# Side-chain substitutions at a nanobody–ferredoxin interface

The surface covered by the binder lay on a ferredoxin from Candidatus Woesearchaeota. It comprised a cysteine-bearing loop, a short helix and the loop following it, neighboring strands, and the acidic C-terminal tail. The binder was a nanobody (VHH) of 122 residues. All structures and binding effects were evaluated in silico, not measured.

Target sequence: MGAVKFKDTVIPVEDGEPIRDACEQLGVPFGCRSGLCGTCMITIEEGENNLTELTPEEESMDRDRKHRLACQTQIRQNSITITFDEV

Starting nanobody sequence: QVQLQESGGGLVQAGDSLRLSCTTSGSISSFFLVGWFRQAPGEEREFGASILSSGRTVYADSVKGRFTISRDNAKNTVYLQMNSLKAEDTAVYYCAAYELSERTGTLAKEYWGQGTQVTVSS

Structure prediction before any mutation:
Amino acid sequence: MGAVKFKDTVIPVEDGEPIRDACEQLGVPFGCRSGLCGTCMITIEEGENNLTELTPEEESMDRDRKHRLACQTQIRQNSITITFDEV
Amino acid sequence: QVQLQESGGGLVQAGDSLRLSCTTSGSISSFFLVGWFRQAPGEEREFGASILSSGRTVYADSVKGRFTISRDNAKNTVYLQMNSLKAEDTAVYYCAAYELSERTGTLAKEYWGQGTQVTVSS
């Protein structure tokens, strides 16, 4: 069982599952549902190796292991700590 | 405060081309991403194309091969060249721009234009 952590908030995420719902609950913006607009950006402070590999969509958006799209990313195992601007 | 202004929309026939422009009041180079979205009546707004600060472009499958996004930094303008237009391309086209936060490396602020109508008759 892993988790997505932001500040003092921890949202559990099962191993192998997408982080989208957890990130949305934490307040990450989602401007489109296609994953192509880039609005769901998050920065991984800790645990970037616990995530699945970059998707072609993320590569098209010039993402890297620490700068992910929440709508494209799954936890392989364990936890991640993220940051983003709350507006 | 940044403002975006779209132009170039209009009424055309299927198979025609149009070129949309999105001019910014600030420096276009300050945005991480500038993109075009479109919304047909009664439908959700959908992504069309974007250009990143690196110059990389991204296209929705529905427009790939027909639309080309480009940028002219000296004119603070992003263009959308729309070729081989179809009736299903009829929509209001919106320009949007996004800045990155220096603090977090994620999107900090989004700006939207008022939209420009594109109507493609068959």

Residues were numbered sequentially along each chain, without an antibody numbering scheme. Initially, the binder's framework residues F37 and F47 covered target C37 and L36, while CDR2 met the helix at target S60 and M61 and the adjacent D62. CDR1 rested on target M41 and M61, and CDR3 ran from target G38–T43 to T83–D85. Each variant was built on and compared with the current lead, the best design up to that point.

## CDR2 and the target's helix

The first variant combined R56K and V58I in CDR2, and the predicted effect was a tighter hold on the target. Binder R56 had lain against target S60 and D62, forming a salt bridge with the latter. Lysine kept that bridge, left S60 and added a hydrogen bond to the backbone of target E59. At binder position 58, valine had touched target L36 and S60, whereas the larger isoleucine touched S60 and M61, a methionine well suited to nonpolar packing. Either substitution could have supplied the gain, and both were carried forward in the new lead.

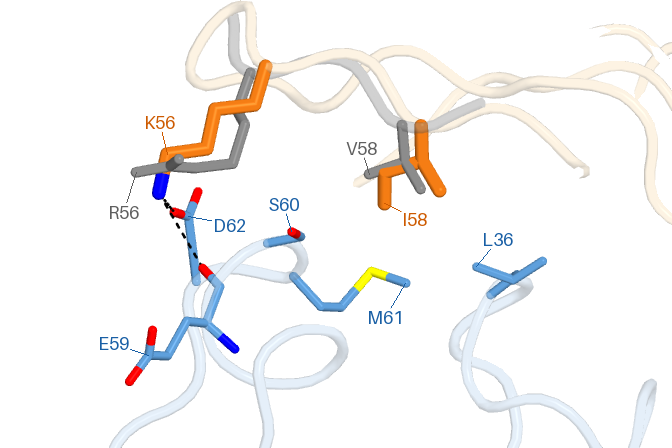
R56K and V58I near target L36 and E59–D62, with old side chains in gray, new ones in orange and target residues in blue. The close-ups each come from a single predicted structure, whose polar contacts are dashed; only those that persist from model to model count as bonds in the text.

Judged against the current lead, the S54N variant had a far looser predicted hold. Binder S54 had hydrogen-bonded to target D62, and asparagine did too. However, binder F32 and L33 lost their packing on target M61, and binder L52 lost contact with D62. The longer side chain may have made its bond at the cost of displacing its neighbors. The lead was unchanged.

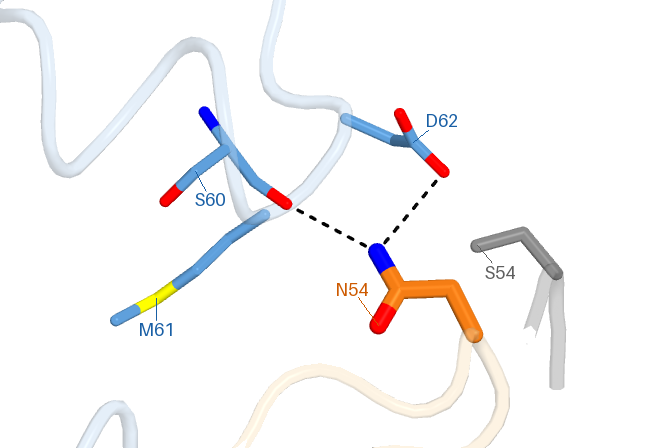
S54N beside target S60, M61 and D62.

Relative to the current lead, S54N together with G105K in CDR3 weakened the predicted association. This time the binder's asparagine only grazed target D62, and the same neighboring contacts with M61 and D62 disappeared. Binder G105 had been at the margin of target T43 and R63, whereas lysine reached target H67. The decline was smaller than with S54N alone, but the pair was still discarded.

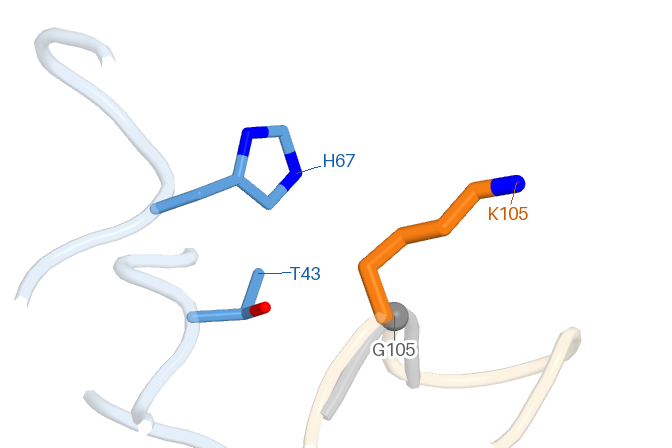
G105K beside target T43 and H67.

## The CDR3 flank and CDR1

The next substitution, E110A, was predicted to hurt binding. Neither glutamate nor alanine at this CDR3 position made steady contact with the target. Elsewhere, binder L33, I58 and L100 lost contact with target M61, S60 and M41, respectively, while binder L107 gained contact with G38 and M41. Any effect was presumably indirect, perhaps through the shape of the loop, and the substitution was not adopted.

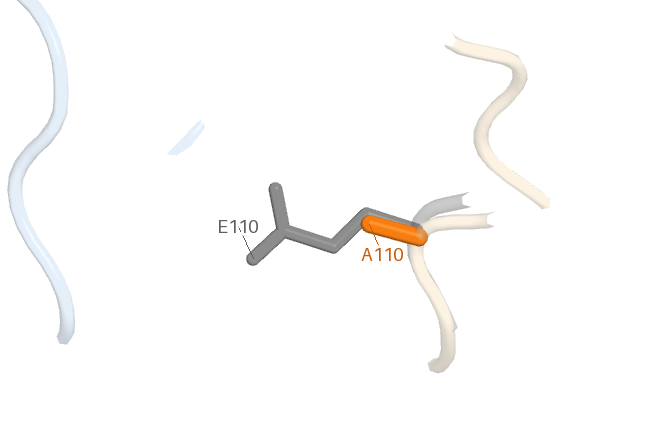
E110A, with no target residue near enough to be drawn.

On its own, G105K was expected to bind worse than the current lead. Where glycine had scarcely met the target, the binder's lysine lay against target H67 and made a backbone hydrogen bond with R63. Meanwhile, binder L52 and K56 lost their packing on target D62, and binder L100 left M41. These losses may have outweighed the new contacts, and the lead stayed as it was.

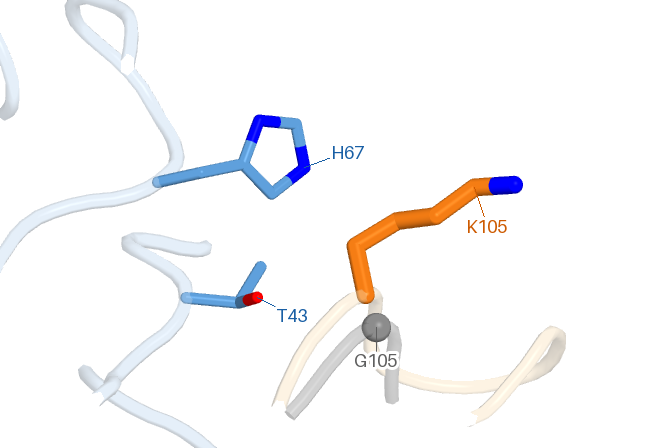
G105K with target T43 and H67.

With L33F engineered into CDR1, the binder was predicted to be about as tight a partner as before. Leucine had rested on target M61, and phenylalanine kept that contact while extending to target C37. The ring was accommodated between these sulfur-containing residues without evident benefit, so leucine was retained.

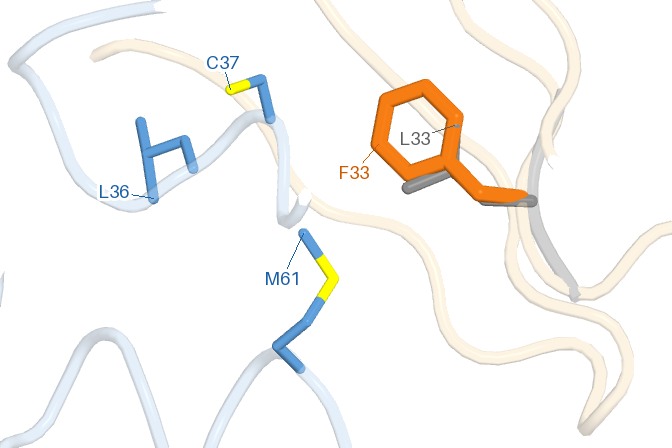
L33F near target L36, C37 and M61.

The following variant paired K109Y with E110A, and the computed effect was a tighter hold. Neither binder position touched the target steadily before or after. Binder Y98, however, exchanged packing on target T39 for a hydrogen bond to it, while binder L33 and I58 lost contact with target M61 and S60, respectively. Because E110A alone had been unfavorable in the same lead, K109Y made the difference in this pairing, although it was never tested by itself. Replacing the adjacent charges may have changed how CDR3 presented Y98. Both substitutions were carried forward.

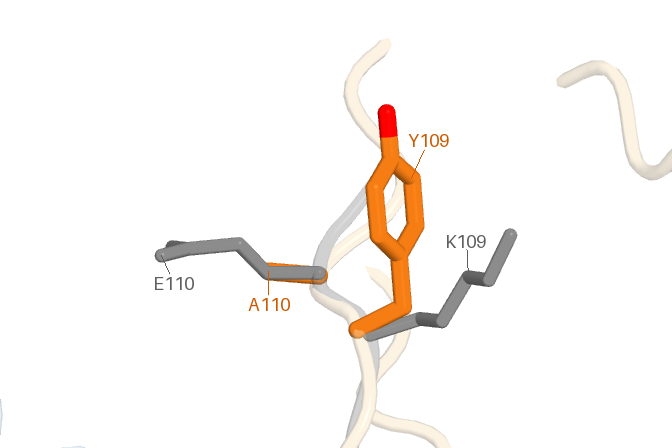
K109Y and E110A, with no target residue near enough to be drawn.

## The patch around target L36, M61 and D62

Compared with the new lead, the variant carrying I58A and G105T had a far looser modelled hold. Binder I58 had by now come to span target L36 and M61. Alanine instead touched target C32 and L36, and the nanobody shifted: its F37 moved from target C37 to T39, its F47 moved from L36 to G31 and C32, and its F32 left M41. Threonine at binder position 105, like glycine, only brushed target T43. Loss of nonpolar bulk at position 58 was a plausible cause, although the substitutions were not separated. Neither was kept.

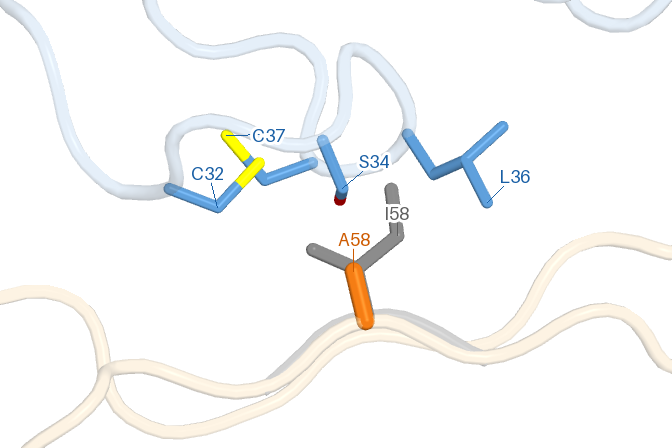
I58A near target C32, S34, L36 and C37, with the old binder laid onto the new pose.

Introduced into the current lead, L33F weakened the predicted association. Binder L33 was now only marginally in contact with target C37 and M61. Phenylalanine settled against C37 alone, and binder L52 lost its packing on target D62. The ring had thus offered no advantage in either background, and here it may have disturbed the neighboring CDR2. Leucine again stayed.

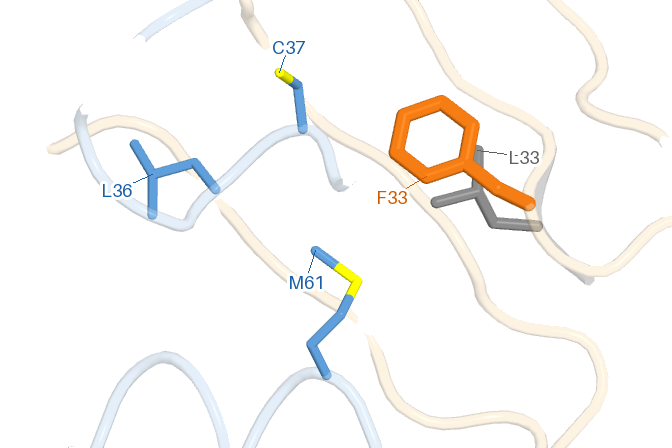
L33F with target L36, C37 and M61.

S54N was also examined in this lead, where it was predicted to hurt binding severely. Serine had supplied a hydrogen bond to target D62, but with asparagine the binder could not be placed reliably, so no new contacts could be assigned. The result agreed with the earlier suggestion that this site had room only for a small donor. The variant was set aside.

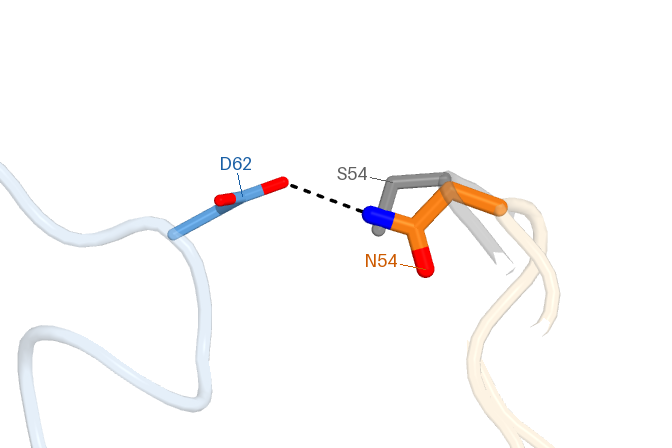
S54N and target D62.

## CDR3 along the target's strands and tail

The combination of Y98F and T106Y was expected to bind far worse than the current lead. Binder Y98 had lain on target G38 and hydrogen-bonded to T39 and the backbone of C37. Binder T106 had nestled among target M41, I42, T43 and F84 while bonding to the backbone of D85. The variant yielded no trustworthy arrangement of the complex. Removing the hydroxyl at position 98 or forcing a large ring into the snug site at 106 could each have been responsible, and both were dropped.

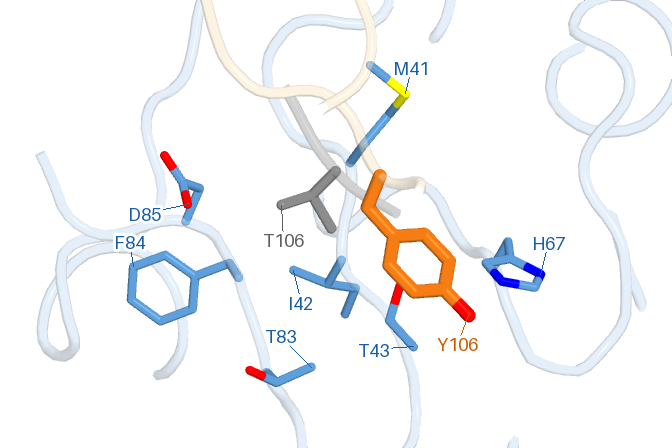
T106Y among target M41–T43, H67 and T83–D85, with the variant laid onto the earlier design's pose.

With T104G, the binder became a far looser partner in the prediction. Threonine had contacted target F84 and made a backbone hydrogen bond with T43, whereas glycine made no lasting contact. Binder R103 also lost its salt bridge with target D85, and binder T106 left M41. New hydrogen bonds from binder G105 to target R63 and from T106 to D85 did not compensate. The branched threonine had probably helped hold the loop in shape, and it was retained.

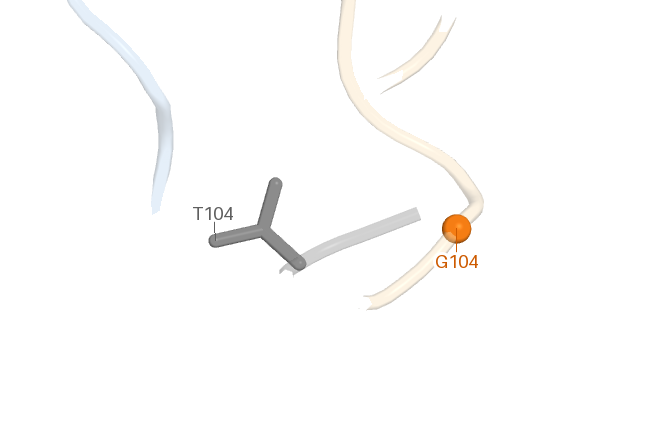
T104G, with the old binder laid onto the new pose and no target residue near enough to be drawn.

G105K was then made in the current lead, and the predicted effect was a tighter hold. Glycine had only skimmed target T43. Lysine laid its long side chain against target H67, and binder T104 gained packing on target T83. The H67 contact had also appeared in the earlier, unfavorable variants, so it could not alone explain the gain. In the background containing K109Y and E110A, it came without the losses at target D62, suggesting that the loop now accommodated lysine more easily. This variant became the lead.

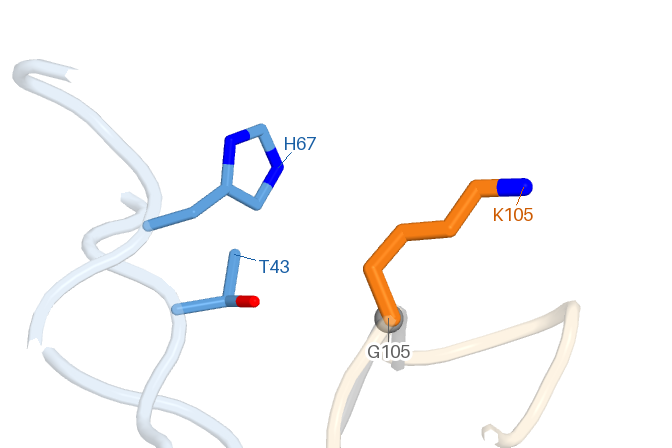
G105K next to target T43 and H67.

## The CDR1, CDR3 and CDR2 borders of the interface

Judged against that lead, the F32W variant had a looser computed hold. Binder F32 had bridged target M41, M61 and R63. Tryptophan kept both methionines but lost R63, suggesting that the larger ring fitted this junction less well. Phenylalanine was kept.

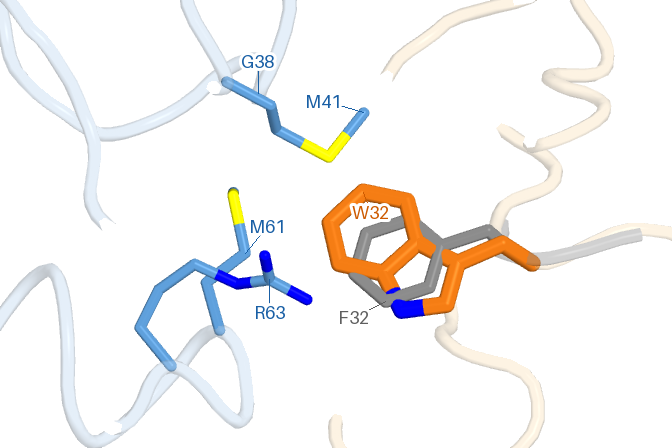
F32W near target G38, M41, M61 and R63.

Relative to the current lead, A108Y greatly weakened the predicted association. Binder A108 had been at the fringe of target D85 and V87, and tyrosine pressed against D85. Although some packing was gained elsewhere, binder S54 lost its hydrogen bond to target D62, L52 left that same aspartate, and F32 left target M61. Bulk at the tail may have tilted the nanobody away from the helix. The substitution was not retained.

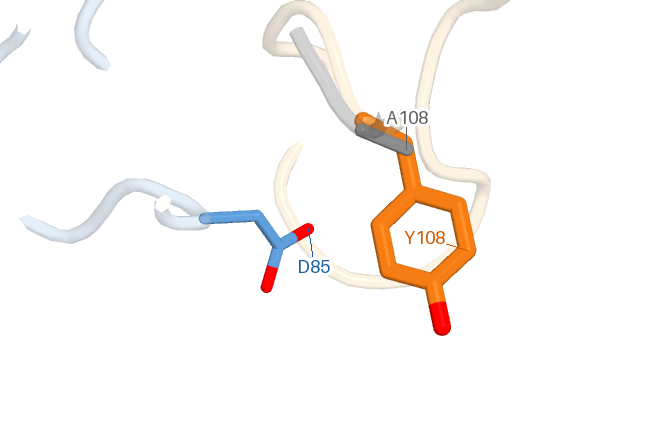
A108Y beside target D85.

The CDR2 pair S50Y and S54T was predicted to hurt binding severely. Binder S50 had only grazed target L36, while S54 had hydrogen-bonded to target D62. No reliable binding geometry emerged for the variant. Tyrosine may have crowded the interface, or threonine's extra methyl group may have disturbed the D62 site, but their effects could not be distinguished. The lead was unchanged.

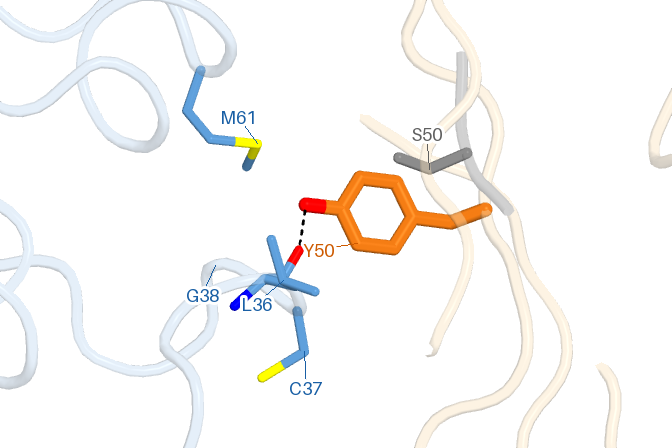
S50Y near target L36, C37, G38 and M61.

## The complete interface

The best design overall carried R56K, V58I, G105K, K109Y and E110A. Its interface was modelled with confidence, and it was predicted to bind far better than the starting nanobody.

Final nanobody sequence: QVQLQESGGGLVQAGDSLRLSCTTSGSISSFFLVGWFRQAPGEEREFGASILSSGKTIYADSVKGRFTISRDNAKNTVYLQMNSLKAEDTAVYYCAAYELSERTKTLAYAYWGQGTQVTVSS

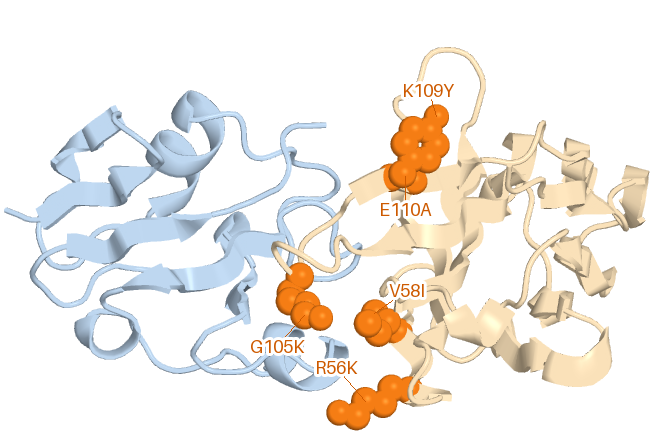
The whole final complex, with the target in pale blue, the binder in pale orange and side chains that differ from the start as orange spheres.

The predictions favored a binder that covered the target's nonpolar center and met an aspartate on either side. In the center, binder F32 spanned target M41, M61 and R63, and I58 joined L36 to M61. Binder F37, F47, L52 and L100, which were never varied, completed this cover. Target D62 was best served by a small hydrogen-bond donor at binder position 54, with a positive side chain at 56. Target D85 was engaged by binder S101, R103 and the compact, hydroxyl-bearing T104 and T106, while binder Y98 hydrogen-bonded to the cysteine-bearing loop. Lysine at binder position 105, against target H67, was favored only once Y109 and A110 were present.

The predictions argued against asparagine at binder position 54, glycine at 104 and added bulk at 32, 33 or 108. Shrinking position 58, removing the Y98 hydroxyl and placing tyrosine at 50 or 106 were also suspect, although each was tested only in a pair. A new contact was generally of little predicted value when it came at the expense of those around target M61 and D62.